User: What surface of the target does the binder have to cover? The target is a helix-turn-helix transcriptional regulator from Gammaproteobacteria, possibly just one domain of it, and the binder is a nanobody, numbered sequentially along its chain.

Target: MDTAAFRKKLGHRIKVRRVELDLKQEELGAVIGVPQSQISEWEIGRRALKIEQAMDIARGLKTTVAYLVGESENRAG

Starting nanobody: QVQLQESGGGLVQAGGSLRLSCAASGRTSSRFSSGWFRQAPGKEREFVAAVSWNGGNTYYADSVKGRFTISRDNAKNTVFLQMNSLKPEDTAVYYCAGRDLSRPGSGYDAADYWGKGTQVTVSS

Here is the predicted structure of the unmutated complex.
Amino acid sequence: MDTAAFRKKLGHRIKVRRVELDLKQEELGAVIGVPQSQISEWEIGRRALKIEQAMDIARGLKTTVAYLVGESENRAG
Amino acid sequence: QVQLQESGGGLVQAGGSLRLSCAASGRTSSRFSSGWFRQAPGKEREFVAAVSWNGGNTYYADSVKGRFTISRDNAKNTVFLQMNSLKPEDTAVYYCAGRDLSRPGSGYDAADYWGKGTQVTVSS
């Protein structure tokens, strides 16, 4: 899987969990301490994630880094 | 265990102001984010405002932008919601909510902790 395809898959998983928690992008941003635009860019695959950001996102979405990167299908933690 | 206690609700005339407080007690972490939700009778609970654990980011629902201000007193583990230019549509029970980002979570609830709520009634 190339880098662009990986980012889009990860971004989609962020969106799926956010919607399952009934969170808007701005609300997730408030939870983890980033602007809404950064959430949007991650969800559409336009911004790379650092490993520490993946941890913050996973915690904010009550899931795991393994789910977000496609190594687990257990999305609810 | 964290407990959240709201205070400052009451009856106020349209155009007035009210300040809500949410005190957190128990073992809070350095990565504890806080926010406010509200629920009017017969409606679903809706997001109002949130402040990040470090106090650097605040976010507001469109319906309250420019009228409400959320703030945090780090020393007191307390979050405030200053509500100005209140409208009858703001009438609701206001709930404080908390998220602990120092550890993994699970499930489908957007928050880890909820207060019992405080009633805000705005009369015309």

Expert: The surface in question is a set of short helical stretches and adjoining loops, spanning roughly the target's Arg17 to Val34 and Asp56 to Lys62. The starting nanobody has no reliable placement on the target. Every structure here is a prediction, and every statement about binding is inferred from those structures, never measured. Each candidate adds mutations to the template, meaning the best design so far, and is compared with it.

User: What do S102R and D109N in CDR3 do?

Expert: Computed binding goes down. The pair makes the loop more positive, but neither version settles on the target, so no contact explains the drop. The starting design remains the template.

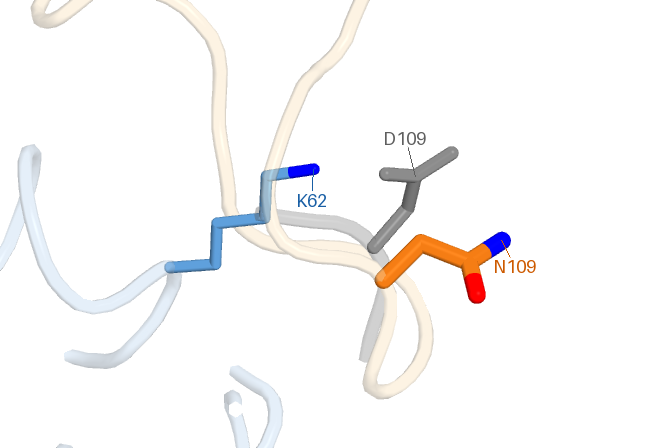
D109N is shown near the target's Lys62, with the old side chain gray, the new one orange and target residues blue. Only one of the repeated predictions is pictured each time, with dashes for its possible hydrogen bonds; a bond that most other predictions lack is treated as absent in the text.

User: And R31Y in CDR1 with S106F in CDR3?

Expert: This candidate is a poorer predicted binder and is set aside. Aromatic rings offer surface to bury, but these produce no dependable pose.

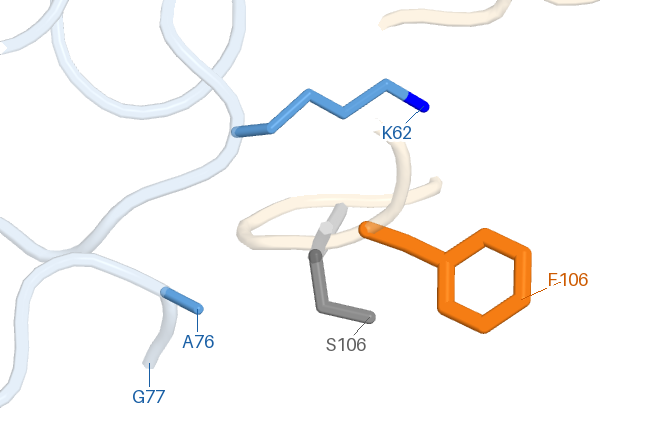
S106F is shown with the target's Lys62, Ala76 and Gly77.

User: How about V51T in CDR2 with G105L in CDR3?

Expert: Predicted affinity is lower, so neither stays. Threonine adds polarity and leucine restricts a flexible glycine position, but with the placement still uncertain, the cause is unclear.

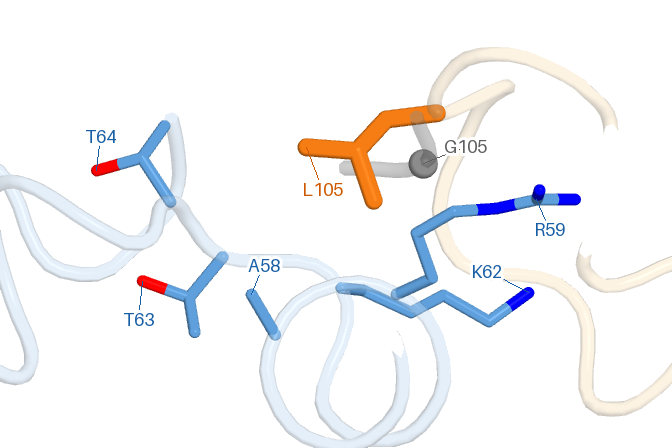
G105L is shown with the target's Arg59, Lys62 and Thr63.

User: What about V51F, paired with Y108H in CDR3?

Expert: The pair is predicted to be damaging and is dropped. It enlarges one side chain and shrinks another, leaving the nanobody without a trustworthy pose.

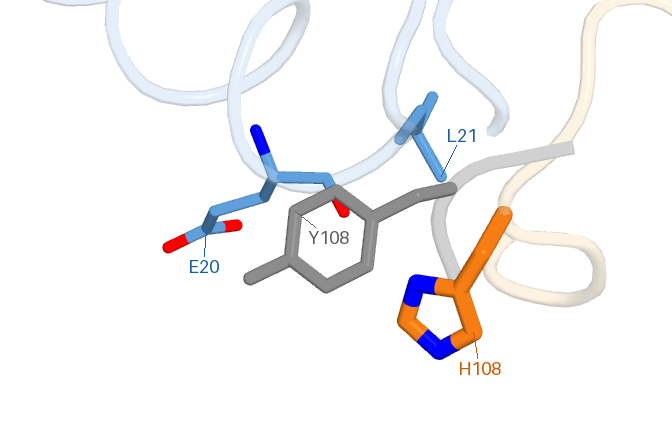
Y108H is shown near the target's Glu20 and Leu21, with the old binder laid onto the new pose.

User: What does G107W do alone?

Expert: Computed binding falls, and the template keeps Gly107. Tryptophan may crowd or stiffen CDR3, though there is no reliable interface to check that against.

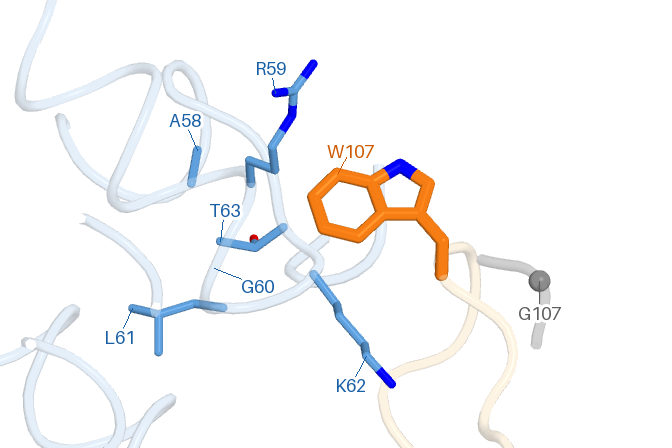
G107W is shown near the target's Arg59, Gly60 and Lys62, with the old binder overlaid on the new pose.

User: And R99I, near the start of CDR3?

Expert: It gives a better predicted binder and becomes the template. The nanobody now takes a defined pose, with its Ile99 resting against the target's Val31. A branched hydrocarbon plausibly suits that valine better than arginine, whose charge is costly to bury.

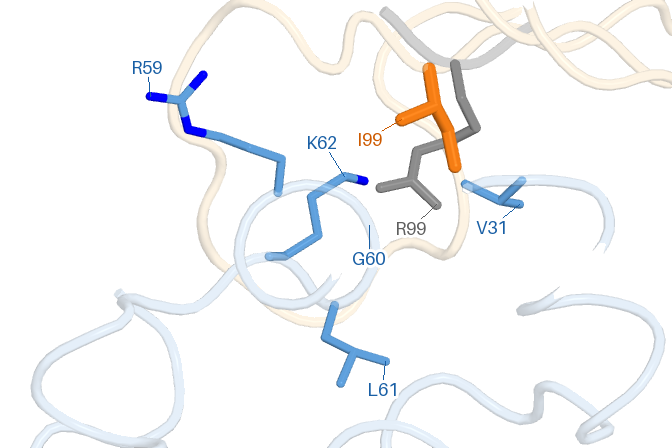
R99I is shown with the target's Val31, Arg59 and Lys62.

User: What happens with A110L, further along CDR3?

Expert: Predicted affinity is lower, and the mutation is not kept. The binder's Ala110 only grazes the target's Leu21, Leu23 and Lys62, and with leucine the pose becomes uncertain. Those neighbors look hospitable to a hydrophobic group, so the contacts alone don't explain the loss.

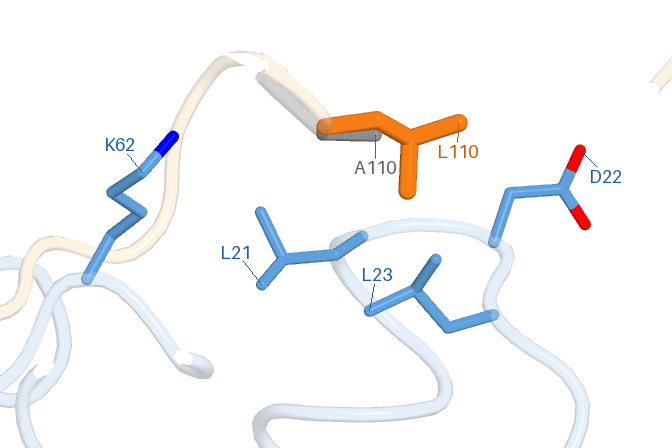
A110L is shown near the target's Leu21, Leu23 and Lys62, with the variant laid onto the earlier pose.

User: How does A50Y in CDR2 fare?

Expert: It is predicted to be damaging, so the template keeps Ala50. That alanine lightly touches the target's Ala30, whereas the tyrosine version has no dependable placement. There may be too little room for a ring against this helix.

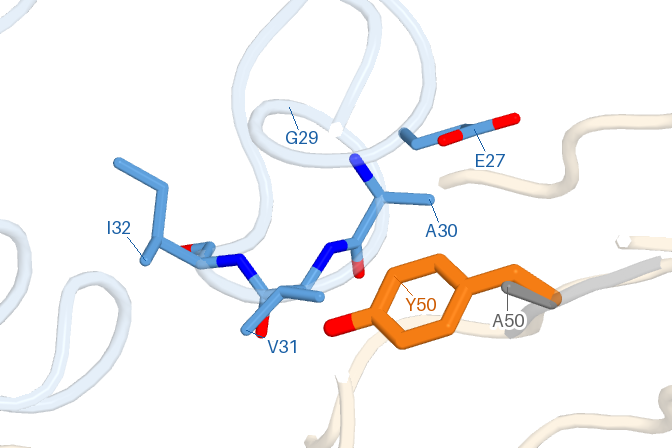
A50Y is shown by the target's Glu27, Ala30 and Val31, with the variant overlaid on the earlier pose.

User: What about Y59H in CDR2 with R103E in CDR3?

Expert: They are predicted to be tolerated, with binding about unchanged, and the template stays as it is. The binder's His59 lies against the target's Glu26 and Glu27 as tyrosine does, suggesting either ring can cover them. Binder position 103 goes from brushing the target's Arg59 to a backbone hydrogen bond with it, but the charge reversal creates no salt bridge.

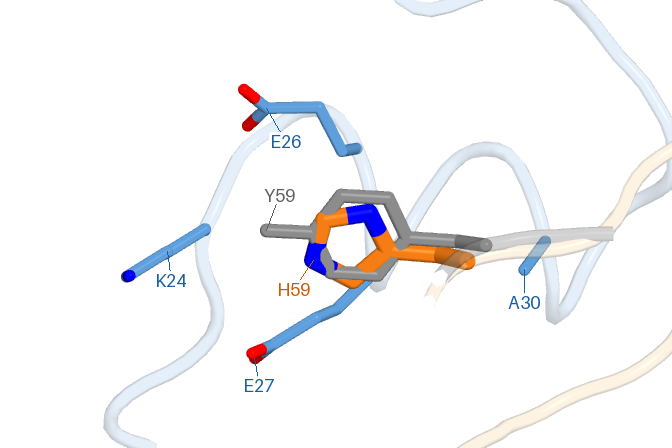
Y59H is shown with the target's Glu26 and Glu27.

User: And G105W with D112W, both in CDR3?

Expert: Computed binding goes down, and both are discarded. In the template, Gly105 skims the target's Lys62, Thr63 and Gly77, while Asp112 forms a salt bridge with Lys62. With the tryptophans, no reliable pose remains. Losing the charge pair is a plausible cause, but so is bulk at position 105.

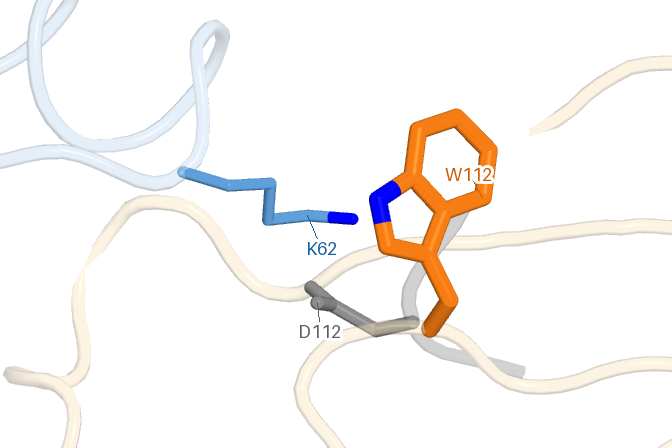
D112W is shown near the target's Lys62, with the variant laid onto the earlier pose.

User: What do S102N and A111F do in the same loop?

Expert: Predicted affinity is much higher, and both enter the template. Binder position 102 makes only a glancing contact with the target's Arg59, before and after. Position 111 trades alanine's backbone hydrogen bond to the target's Lys62 for phenylalanine packing on Val31.

Elsewhere, the binder's framework Phe47 and its Ala110 come to rest on the target's Leu23, and its Tyr59 gains a hydrogen bond to Glu27, while its Ser106 leaves Gly77. Fuller hydrophobic cover of Val31 is a likely explanation, though neither mutation is tested alone.

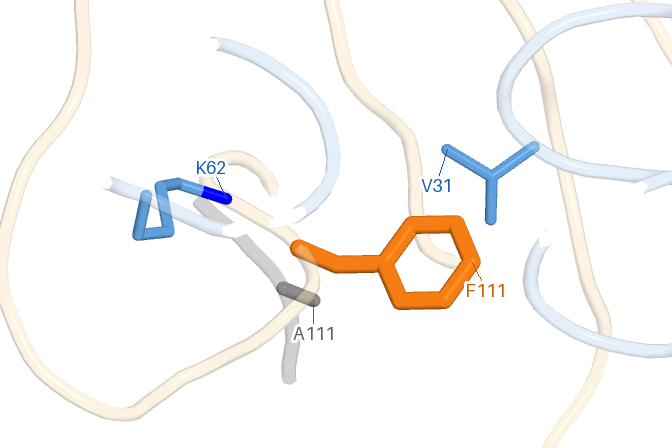
A111F is shown with the target's Val31 and Lys62.

User: How about S33R in CDR1 with D112E?

Expert: This is a far poorer predicted binder, so the template stands. The binder's Ser33 sits against the target's Val31 and hydrogen-bonds to its backbone, and the binder's Asp112 pairs with Lys62. The candidate loses its defined pose. Arginine may be too large for serine's close fit, and glutamate keeps the charge but changes its reach; either could contribute.

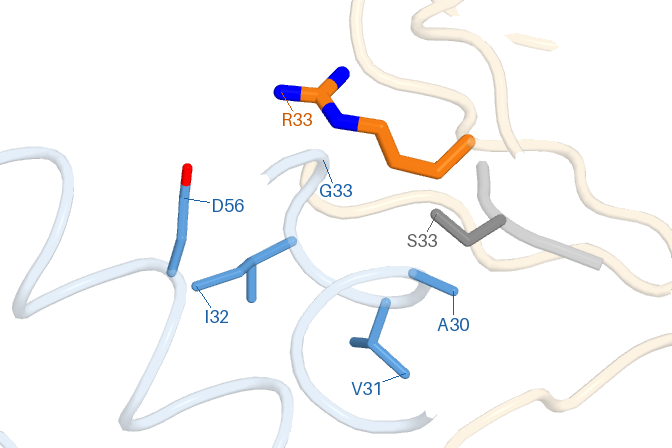
S33R is shown with the target's Ala30, Val31, Ile32 and Asp56.

User: And S52L with N54S in CDR2?

Expert: Computed binding drops sharply, and neither is retained. The binder's Ser52 nestles against the target's Ala30, with a hydrogen bond between their backbones, while its Asn54 just brushes Gly33. The candidate cannot be placed reliably. Leucine could prevent that close backbone approach, although N54S may share responsibility.

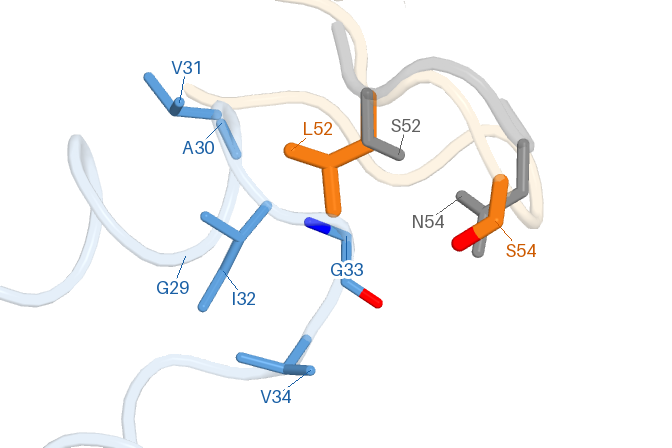
S52L and N54S are shown near the target's Ala30 and Gly33, with the variant overlaid on the earlier pose.

User: What happens when D109S is combined with A110L?

Expert: The pair is predicted to be advantageous and joins the template. Both binder positions keep their backbone hydrogen bonds to the target's Lys62. Where Ala110 packs only on the target's Leu23, leucine also reaches Val31 and Gly60. The binder's Arg103 gains a backbone hydrogen bond to Arg59. In exchange, its Phe47 leaves Leu23, its Ser52 stops packing on Ala30, and its Trp53 loses a hydrogen bond to the Ile32 backbone.

A110L alone lowers predicted affinity in the earlier template, so its effect seems to depend on context. Ser109, or the Asn102 and Phe111 now present, may position the loop so that leucine fits.

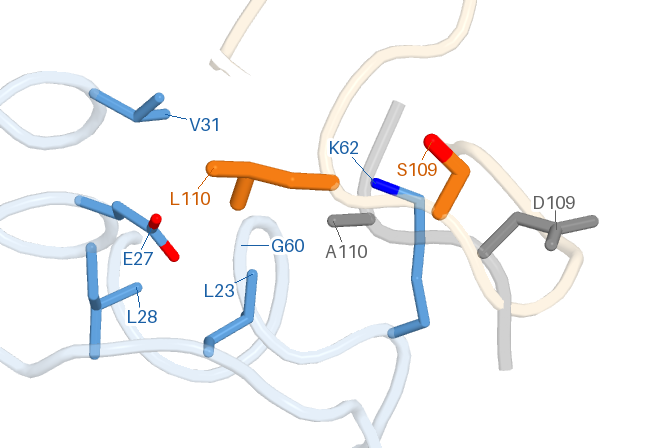
D109S and A110L are shown with the target's Leu23, Val31, Gly60 and Lys62.

User: What about N54D and N57S in CDR2?

Expert: Computed binding goes up, and both are carried forward. Binder position 54 has no lasting target contact as either residue. The binder's Asn57 lies on the target's Gly33 and Val34 and hydrogen-bonds to the Val34 backbone; serine gives up that bond and sits on Ala30 and Gly33. The binder's Trp53 also gains packing on Ile32 and Gly33. A smaller side chain may let CDR2 settle more snugly, but an indirect effect of Asp54 cannot be excluded.

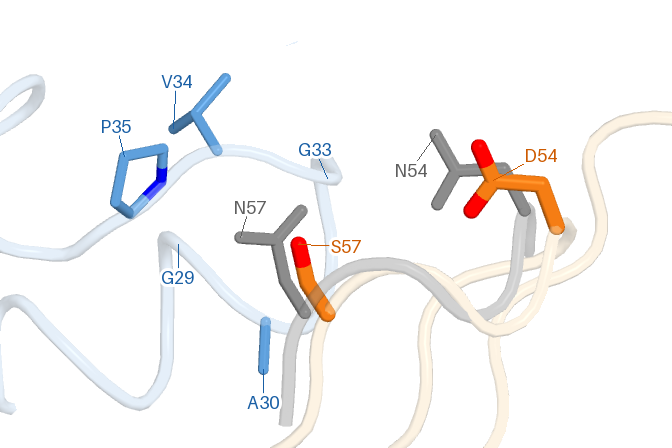
N54D and N57S are shown with the target's Ala30, Gly33 and Val34.

User: And W53Y with Y59M, also in CDR2?

Expert: Predicted affinity is lower, so the template is unchanged. The binder's Trp53 covers the target's Ile32 and Gly33, whereas the smaller tyrosine only skims Val31 and Ile32. The binder's Met59 still lies on Glu26 and Glu27 but lacks tyrosine's hydroxyl and its hydrogen bond to Glu27.

The binder's Leu110 picks up contact with Glu27 as Phe47 loses it, and backbone hydrogen bonds from its Gly107 to Arg17 and its Ser109 to Lys62 disappear. The effects seem to spread beyond CDR2, and the two mutations cannot be separated.

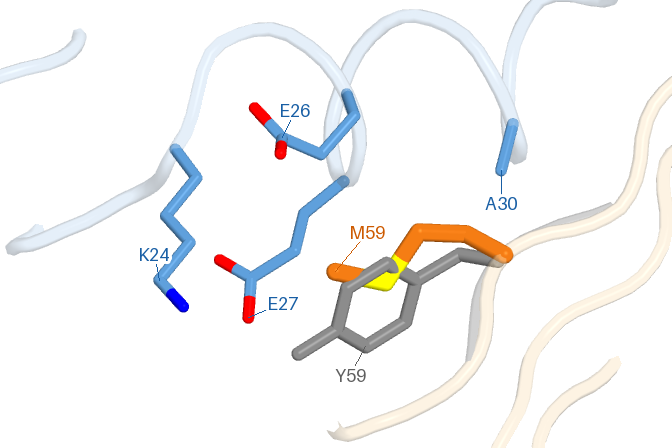
Y59M is shown with the target's Glu26 and Glu27.

User: Which design is best overall?

Expert: The one carrying N54D, N57S, R99I, S102N, D109S, A110L and A111F. It is a far better predicted binder than the start, and its modelled interface is confident.

Final nanobody: QVQLQESGGGLVQAGGSLRLSCAASGRTSSRFSSGWFRQAPGKEREFVAAVSWDGGSTYYADSVKGRFTISRDNAKNTVFLQMNSLKPEDTAVYYCAGIDLNRPGSGYSLFDYWGKGTQVTVSS

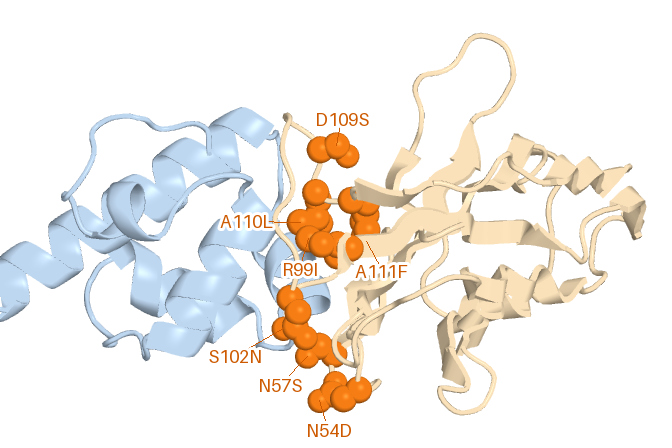
The final complex is shown with the target pale blue, the binder pale orange and the side chains that differ from the start as orange spheres.

User: What does this target want from a binder?

Expert: The predictions favor hydrophobic cover of the target's Val31, supplied by the binder's Ile99, Leu101, Leu110 and Phe111, with Leu110 helpful only in a suitable loop context. Along the target's Ala30 to Gly33, they favor small binder residues at positions 33, 50, 52 and 57, beside the broad ring of Trp53. A ring at binder position 59 and the framework Phe47 cover the target's Glu27.

Polar contacts surround that core. The binder's Asp112 pairs with the target's Lys62, and its Arg31 with Asp56. The CDR3 backbone hydrogen-bonds to the target's Arg17, Arg59 and Lys62, and the binder's Tyr108 rests on Arg17.

The predictions disfavor arginine at binder position 99 and tyrosine at 50. They also caution against bulk at 33 or 52, replacing Asp112, and changing Trp53 and Tyr59 together, although those lessons come from paired mutations and are less certain.